The target is a DUF2493 domain-containing protein from a marine sediment metagenome.

Target: MKVIIAGSRQIMNYQLVSAVISNTLSKYNIQITEIVSGCAGGVDTLGEQWALEHGVKVEPFPALWDDITVPNALIRTNKFGKQYNARAGFQRNEKMAQYGDVLIAVWDGESRGTRDMIKAAKSKNLAVYVYNTSIGG
Starting antibody Fv, VH and VL, each numbered sequentially along its own chain: VH: QVQLQQSGSELVRPGASVKLSCKASGYTYSIALIHWVKQRPGQGLEWIGTIFLLFGTIYYDEKFKNKATLTVDTSSSTAFMQLSSLTSEDSAVYFCTRATYSPSRGLLLDYWGQGTLVTVSA VL: QAVVTQESALTTSPGETVTLTCRSSTGAITKNDYVNWVQEKPDHFFTGLIGDITNRLPGVPARFSGSLIGHKAALTITGAQTEDESVYFCALWIKRVDVFGGGTKLTVL

The predicted pose of the binder on its target:
């Protein structure tokens, strides 16, 4: 199965993210073939390190902020006068949901990018497992 | 250009310890690690151990877990390997090498140190 | 206990194409593996060449290319130069360890 690892950019606890991945795969008997990564900071990066340490392939889906030629781009201008696609992250999440089989999300309960990833995965009928870090405390 | 600068040659007596250094400069993190590698004359490369720089995870080859101790000082961007209880079998050139991971490029062994010669002599 | 195997020596001539191979005792090398190629020049001067099987590192001449051939990783030098006379190592990432091959000594005559 192709497993999407997504979550909040501010979560940097590798022991937590590693345990969530390993325990979820074991508990639900998921036979992972690759990690699907959005290539963002935080949980995405921790999932990539988990993949390296476990000999699992990473399939990258970077957000193409600078590609304003994509269909349905929302073109904005940053403080330096450069145009960018403000929807690149959401469009990347849609592509990941089309590609993957499972979502494991480590979420602070607030991240909009993670909320969108969960929504996209549910709309594609993926198996979705959410670990909310704000509840365990 | 990112380079790994290793400490100078060591001539030491049996039973002593030595601490080798490996300083990196000018690199941007995603996931990075330092391997330490041993090369004896006419021999191939022997992996000693690895330290992941982002989270400090350390792995050793079984043969070296009681010989080598890996550390890193993040403020100076310097990795260290201490070799203890030295014998003539530890006489070799020791290299550090960096591997970096990015989603677009995969895992790359991109930079090597110049090597540190350790000679153990009575 | 993984063993990575390379040709011990190969000879070529300037302008020729030569291919070095890298095989794993753990099974076929596939697109899902991380393989690096490293050049050792005289006086222990190591330089990375290829990572992730095919990705040429910055500054590496275009005559160096990496590929999969059957169950093996391969380093091909198209139009060999006399300065390519070196020892070439492959490294296979197995979980958290890079396992090095024994090295191939390339002679360019």
């Amino acid at each position: 199965m192709k497993v999407i690892i997504a979550g909040s950019r501010q979560i940097m606890n590798y022991q937590l993210v590693s345990a969530v991945i390993s325990n979820t795969l074991s508990k639900y008997n998921i036979q992972i073939t690759e990690i699907v990564s959005g290539c963002a900071g935080g949980v995405d990066t921790l999932g990539e390190q988990w993949a390296l340490e476990h000999g699992v392939k990473v399939e990258p889906f970077p957000a193409l902020w600078d590609d304003i030629t994509v269909p349905n781009a929302l073109i904005r201008t940053n403080k330096f006068g450069k145009q960018y696609n403000a929807r690149a992250g959401f469009q990347r999440n849609e592509k990941m949901a089309q590609y993957g089989d499972v979502l494991i999300a480590v979420w602070d309960g607030e991240s909009r990018g993670t909320r969108d990833m969960i929504k996209a995965a549910k709309s594609k009928n993926l198996a979705v497992y959410v670990y909310n870090t704000s509840i365990g405390g | 250009q990112v380079q790994l600068q290793q400490s100078g040659s060591e001539l030491v007596r049996p039973g002593a310890s030595v601490k080798l250094s490996c300083k990196a400069s000018g690199y941007t993190y995603s996931i990075a690690l330092i391997h330490w590698v041993k090369q004896r004359p006419g021999q191939g490369l022997e992996w000693i151990g690895t330290i992941f720089l982002l989270f400090g995870t350390i792995y050793y080859d079984e043969k070296f877990k009681n010989k080598a101790t890996l550390t890193v000082d993040t403020s100076s961007s310097t990795a260290f390997m201490q070799l203890s209880s030295l014998t003539s079998e530890d006489s070799a050139v020791y290299f550090c090498t960096r591997a970096t991971y990015s989603p677009s490029r995969g895992l790359l062994l991109d930079y090597w140190g110049q090597g540190t010669l350790v000679t153990v002599s009575a | 206990q993984a063993v990575v195997t390379q040709e011990s020596a190969l000879t070529t001539s300037p302008g020729e194409t030569v291919t070095l191979t890298c095989r794993s005792s753990t099974g076929a090398i596939t697109k899902n593996d991380y393989v690096n190629w490293v050049q050792e020049k005289p006086d222990h001067f190591f330089t990375g060449l290829i990572g992730d099987i095919t990705n040429r590192l910055p500054g590496v001449p275009a005559r160096f290319s990496g590929s999969l051939i059957g169950h093996k990783a391969a380093l091909t030098i198209t139009g060999a130069q006399t300065e390519d006379e070196s020892v070439y190592f492959c490294a296979l990432w197995i979980k958290r360890v890079d396992v090095f091959g024994g090295g191939t000594k390339l002679t360019v005559l």

Nothing here is measured: the structures are computed, and every effect reported comes from how a structure prediction model scores the interface.

In CDR-L1, VL Tyr34 packs against the target's Leu52. In CDR-L3, VL Trp93 packs on the same leucine and hydrogen-bonds to its backbone. What is the verdict on replacing both, Y34F with W93I? Detrimental, by a wide margin, according to the model. It cannot place this mutant confidently, so no new contacts can be read. Isoleucine has neither tryptophan's ring nor its hydrogen-bonding group, which may matter, but the pair does not show which replacement is to blame. The starting design remains the parent.

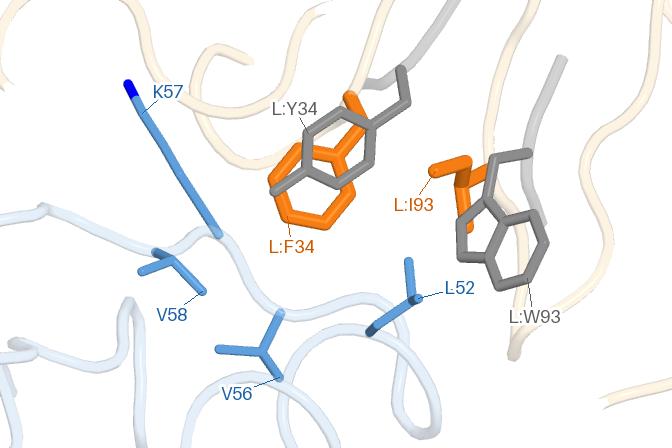
VL Y34F and W93I near target Leu52, Val56, Lys57 and Val58, with old side chains gray, new ones orange and target residues blue. Each close-up shows one of several predicted models, with close polar atoms joined by dashes; a bond that most other predictions lack is treated as absent in the text.

VH Phe55, in CDR-H2, lies against target Met12, Tyr14, Leu46 and Gln49. What is the effect of F55T on binding to the target? Positive, and strongly so, by prediction. Thr55 keeps Tyr14 and Gln49, adds a hydrogen bond to Gln49, and gives up Met12 and Leu46; neighboring VH Leu54 now covers Met12. A small polar side chain probably suits the spot beside Gln49 better than a bulky ring. This mutant becomes the parent.

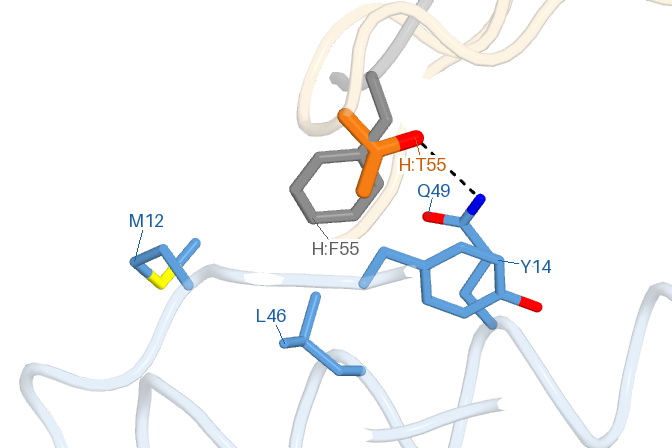
VH F55T beside target Met12, Tyr14, Leu46 and Gln49.

The next mutant combines VH T55V, VL Y34P and VL R96A. Thr55 packs on Tyr14 and Gln49 and hydrogen-bonds to Gln49; Tyr34 packs on Leu52; Arg96, in CDR-L3, only comes near Leu52 and Glu53. Does the trio render the binder less effective at binding the target? Yes, much less effective, the model predicts. There is no trustworthy pose to inspect. Valine cannot make threonine's side-chain hydrogen bond, a plausible part of the loss, though the three replacements are not separated. The parent stays.

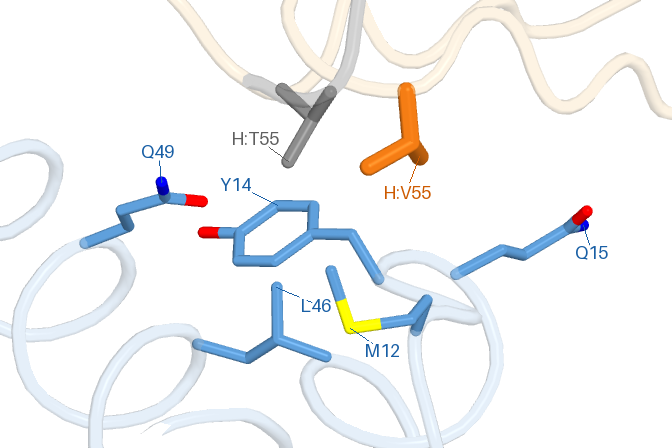
VH T55V beside target Met12, Tyr14, Gln15, Leu46 and Gln49.

Now VH L54F, VH T55N and VL W93H together. In the parent, Leu54 covers Met12, Thr55 holds Tyr14 and Gln49, and Trp93 grips Leu52 by packing and a backbone hydrogen bond. I'd be much obliged if you could tell me whether this trio improves the affinity of this binder for the target. No, predicted affinity drops sharply. The binder shifts on the target: Phe54 moves onto Tyr14 and Gln49, Asn55 packs on Tyr14 and hydrogen-bonds to Glu53, and His93 merely approaches Leu52 and Gly55. The smaller histidine may hold Leu52 less well, but no single replacement can be blamed. The parent is kept.

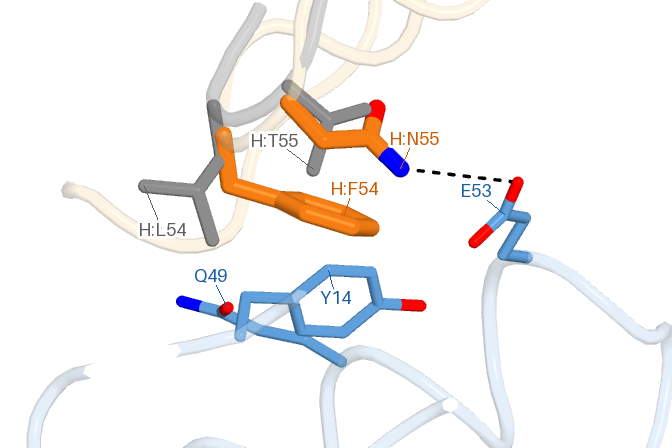
VH L54F and T55N near target Tyr14, Gln49 and Glu53, with the old binder laid onto the new pose.

Should VL W93V, on its own, go into the affinity-maturation round? Trp93 still packs on Leu52 and hydrogen-bonds to its backbone. No; it seems to undermine binding badly, in the model's estimate. Val93 has no steady contact with the target, the pose shifts, and VH Leu54 loses Met12, while VH Thr57 gains packing and a hydrogen bond at Glu53. Valine is small and has no side-chain hydrogen-bonding group, so it likely cannot stand in for tryptophan. The parent keeps Trp93.

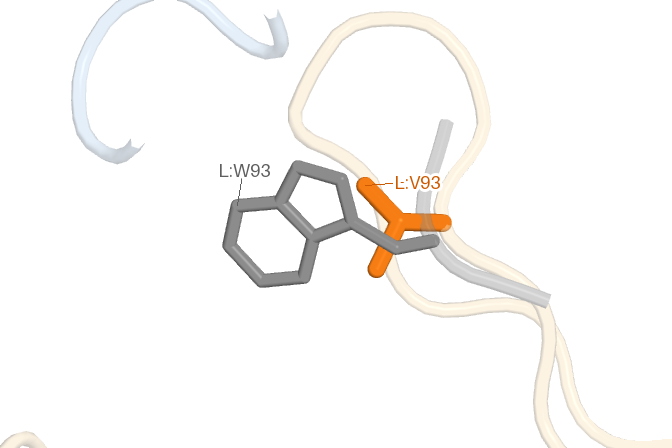
VL W93V, with the old binder laid onto the new pose and no target residue close enough to be drawn.

Three VH replacements come next: I31T in CDR-H1, Y59G in CDR-H2 and Y101D in CDR-H3. Ile31 packs on Thr45, Glu48, Gln49 and Leu52; Tyr59 packs on and hydrogen-bonds to Glu53; Tyr101 packs on Glu48, Leu52 and Val58. The verdict? Detrimental, and heavily so, as modelled. The pose is too uncertain to read. Glycine has no side chain with which to reach Glu53, which may contribute, but the trio hides each share. The parent is unchanged.

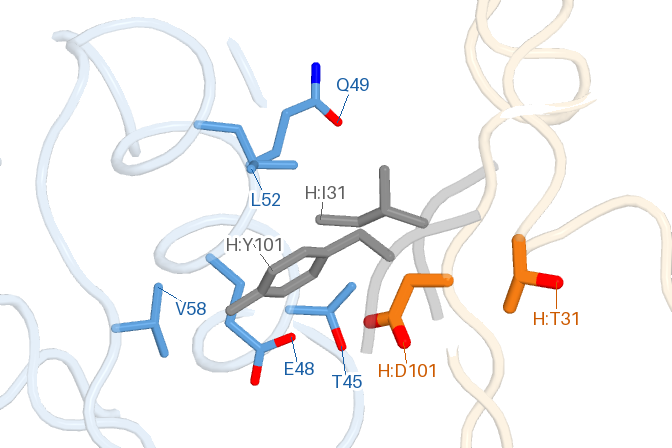
VH I31T and Y101D near target Thr45, Glu48, Gln49, Leu52 and Val58, with the mutant laid onto the earlier pose.

What is the effect of VH S30L, Y59N and Y101M on binding to the target? Ser30, in CDR-H1, only skirts Thr45, while Tyr59 holds Glu53 and Tyr101 covers Glu48, Leu52 and Val58. Negative, with a large predicted loss. Again the model offers no reliable pose. Two aromatic rings disappear at once, which may weaken the packing, though Leu30 cannot be cleared. The parent stands.

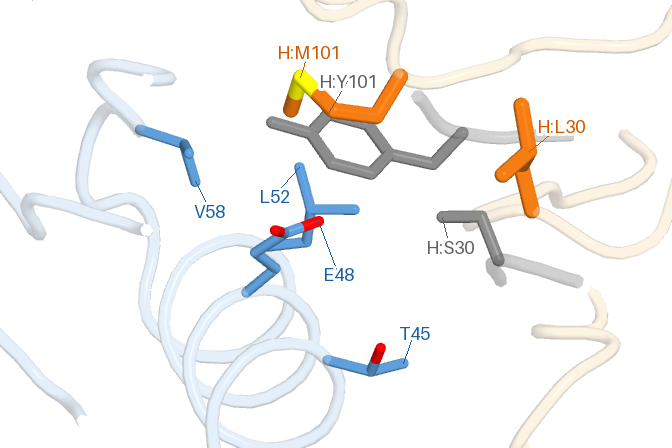
VH S30L and Y101M near target Thr45, Glu48, Leu52 and Val58.

Does VH Y59K, tested alone, render the binder less effective at binding the target? Tyr59 packs on Glu53 and hydrogen-bonds to it, and lysine would bring a positive charge towards that acid. Yes, far less effective, by prediction. Lys59 finds no steady contact. VH Thr55 and Thr57 hydrogen-bond to Glu53 instead, but Thr55 gives up its bond to Gln49 and Leu54 leaves Met12 for Gln49. Opposite charge apparently does not make up for the lost tyrosine. Tyr59 stays in the parent.

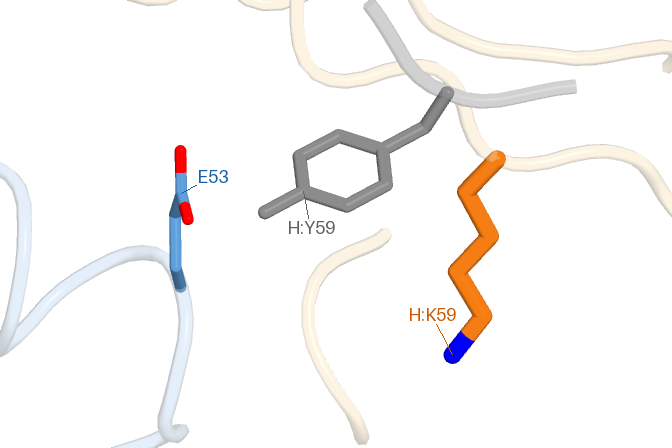
VH Y59K beside target Glu53.

VH I31T returns, now with T55N. Ile31 spans Thr45, Glu48, Gln49 and Leu52; Thr55 packs on Tyr14 and Gln49 and hydrogen-bonds to Gln49. I'd be much obliged to know whether the pair improves affinity for the target. No, affinity is predicted to drop a long way. Thr31 only grazes Thr45, Asn55 keeps the hydrogen bond but not the packing, and Leu54 loses Met12. Threonine is smaller than isoleucine and probably covers less of the surface, though the two effects remain tangled. The parent is retained.

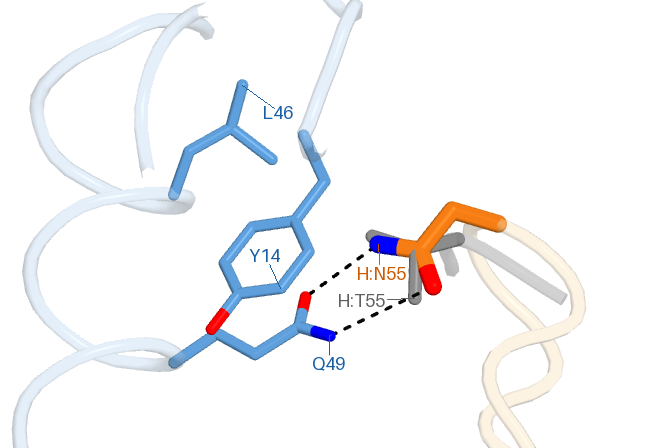
VH T55N beside target Tyr14, Leu46 and Gln49.

Should VH L54I, VH Y101K and VL Y34D go into the affinity-maturation round together? Leu54 packs on Met12, Tyr101 on Glu48, Leu52 and Val58, and Tyr34 on Leu52. No; the model expects them to undermine binding severely. It gives no confident view of the contacts. Two of the newcomers are charged and replace side chains that pack on greasy Leu52, a likely poor match, but nothing isolates them from L54I. The parent does not change.

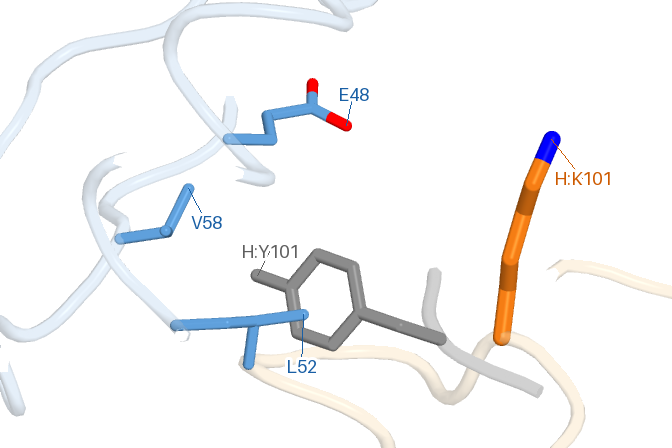
VH Y101K near target Glu48, Leu52 and Val58, with the mutant laid onto the earlier pose.

What is the verdict on VH S104T with VL Y34F? Ser104, in CDR-H3, has no steady target contact; Tyr34 packs on Leu52. Beneficial, by a plain predicted margin. Thr104 reaches Pro60, and Phe34 stays on Leu52. Elsewhere VH Thr57 gains a hydrogen bond to Gln49 and Pro103 trades Cys39 for Val58, while Ile31 lets go of Leu52. Phenylalanine keeps the ring that packs on Leu52, which probably makes it easy to accept; the credit is shared. Both replacements enter the new parent.

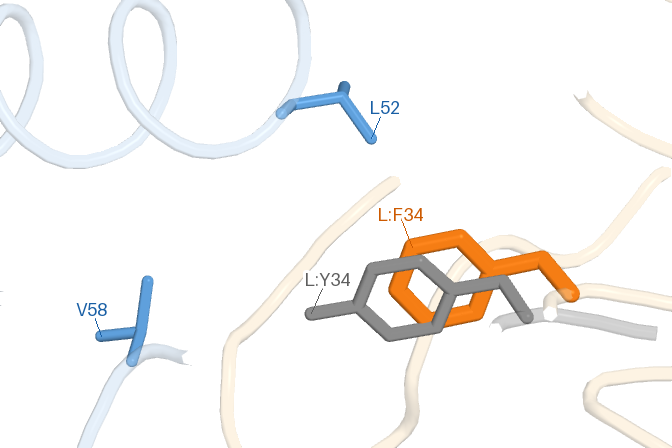
VL Y34F near target Leu52 and Val58.

What is the effect of VH T55M on binding to the target? Thr55 packs on Tyr14 and Gln49 and hydrogen-bonds to Gln49. Negative, and strongly, in the prediction. Met55 packs on Met12, Tyr14 and Leu46, but its hydrogen bond to Gln49 is gone, as is Thr57's. More greasy contact seemingly does not repay the lost polar ones. Thr55 remains in the parent.

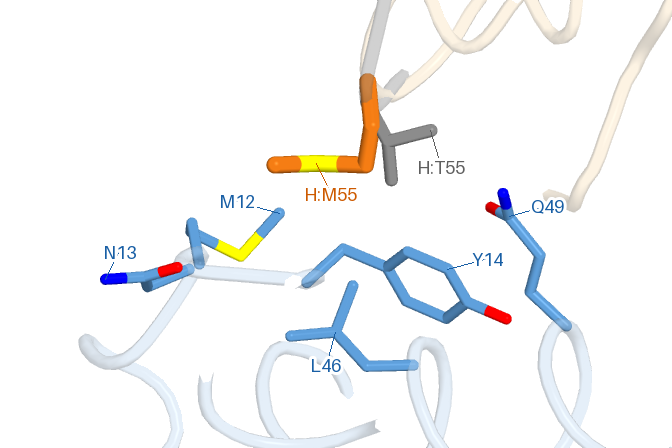
VH T55M beside target Met12, Asn13, Tyr14, Leu46 and Gln49.

Does the combination of VH S102T, VL I94L and VL R96G render the binder less effective at binding the target? All three sit in the third CDRs, and none of the old residues has a steady target contact. No, more effective, by a plain predicted step. Thr102 and Leu94 still touch nothing steadily, Gly96 just nears Leu52, and neighboring VL Lys95 adds packing on Gly55. These contacts hardly explain the gain, and the three are not separated. All are carried into the new parent.

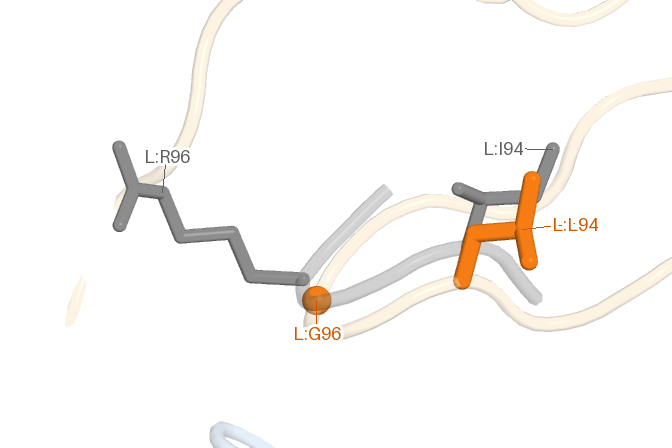
VL I94L and R96G, with no target residue close enough to be drawn.

VH T55L and Y101F are paired next. Thr55 has its packing on Tyr14 and Gln49 and its hydrogen bond to Gln49; Tyr101 now packs on Leu52 alone. I'd be much obliged if you could tell me whether they improve affinity. No, affinity drops heavily in the model. The new pose is not dependable. Leucine cannot hydrogen-bond through its side chain, which may hurt beside Gln49, but Y101F may share the blame. The parent holds.

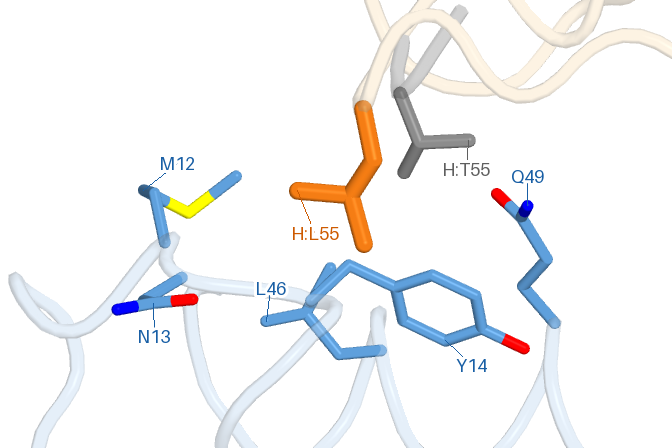
VH T55L beside target Met12, Asn13, Tyr14, Leu46 and Gln49, with the mutant laid onto the earlier pose.

Should VH Y59P go into the affinity-maturation round? Tyr59 packs on Glu53 and hydrogen-bonds to it. No; it seems to undermine binding greatly, as computed. Pro59 has no steady contact, and VL Lys95 also loses its packing on Glu53. Proline has no ring-borne hydroxyl to offer and is much smaller, a likely reason. The parent keeps its tyrosine.

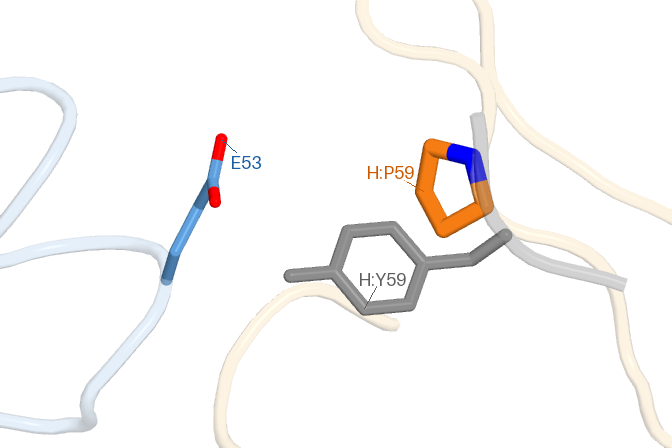
VH Y59P beside target Glu53.

What, then, is the verdict on VH Y59F, which removes only the hydroxyl from the tyrosine that packs on and hydrogen-bonds to Glu53? Detrimental, the model predicts, plainly though not drastically. Phe59 still packs on Glu53, but the hydrogen bond is gone, and that is probably the cost. The parent stays as it is.

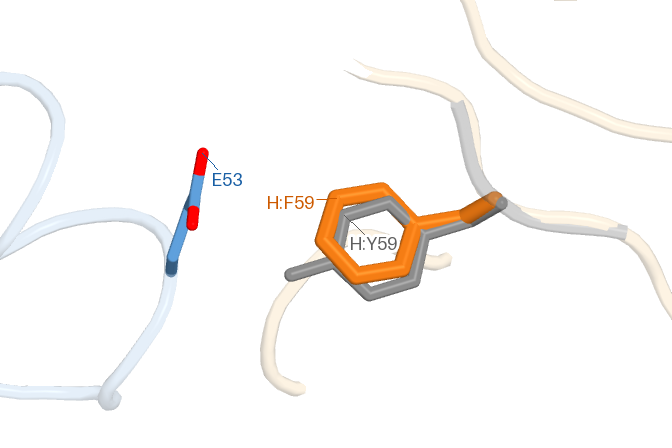
VH Y59F beside target Glu53.

The best design overall is therefore the parent carrying VH F55T, S102T and S104T with VL Y34F, I94L and R96G, predicted to be far better than the start.

Final design: VH: QVQLQQSGSELVRPGASVKLSCKASGYTYSIALIHWVKQRPGQGLEWIGTIFLLTGTIYYDEKFKNKATLTVDTSSSTAFMQLSSLTSEDSAVYFCTRATYTPTRGLLLDYWGQGTLVTVSA VL: QAVVTQESALTTSPGETVTLTCRSSTGAITKNDFVNWVQEKPDHFFTGLIGDITNRLPGVPARFSGSLIGHKAALTITGAQTEDESVYFCALWLKGVDVFGGGTKLTVL

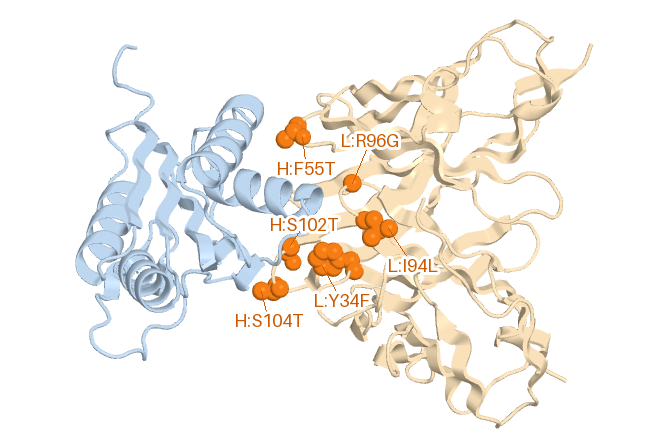
The whole final complex, target pale blue and binder pale orange, with side chains that differ from the start as orange spheres.

What does this target want from a binder, as far as the predictions go? At VH 55, beside Gln49 and Tyr14, they favor threonine, small and able to hydrogen-bond; phenylalanine and methionine fare much worse in single swaps, and valine, leucine and asparagine appear only in losing combinations. At VH 59, facing Glu53, they favor tyrosine, ring and hydroxyl together: phenylalanine costs something, lysine and proline far more. At VL 93, they favor tryptophan on Leu52, with valine alone enough to spoil the interface. VL 34, also over Leu52, accepts phenylalanine; proline and aspartate occur only in failing groups.

Other lessons are softer. Ile31 and Tyr101 in VH look worth keeping, since every mutant that alters them loses, but always in company. Leu54, covering Met12, is in the same position. Thr104 on Pro60 and the changes at VH 102, VL 94 and VL 96 arrive in winning groups, so their separate worth is unknown. Above all, the predictions advise against trading the hydrogen bonds at Gln49, Glu53 and the Leu52 backbone for greasy bulk or a bare charge.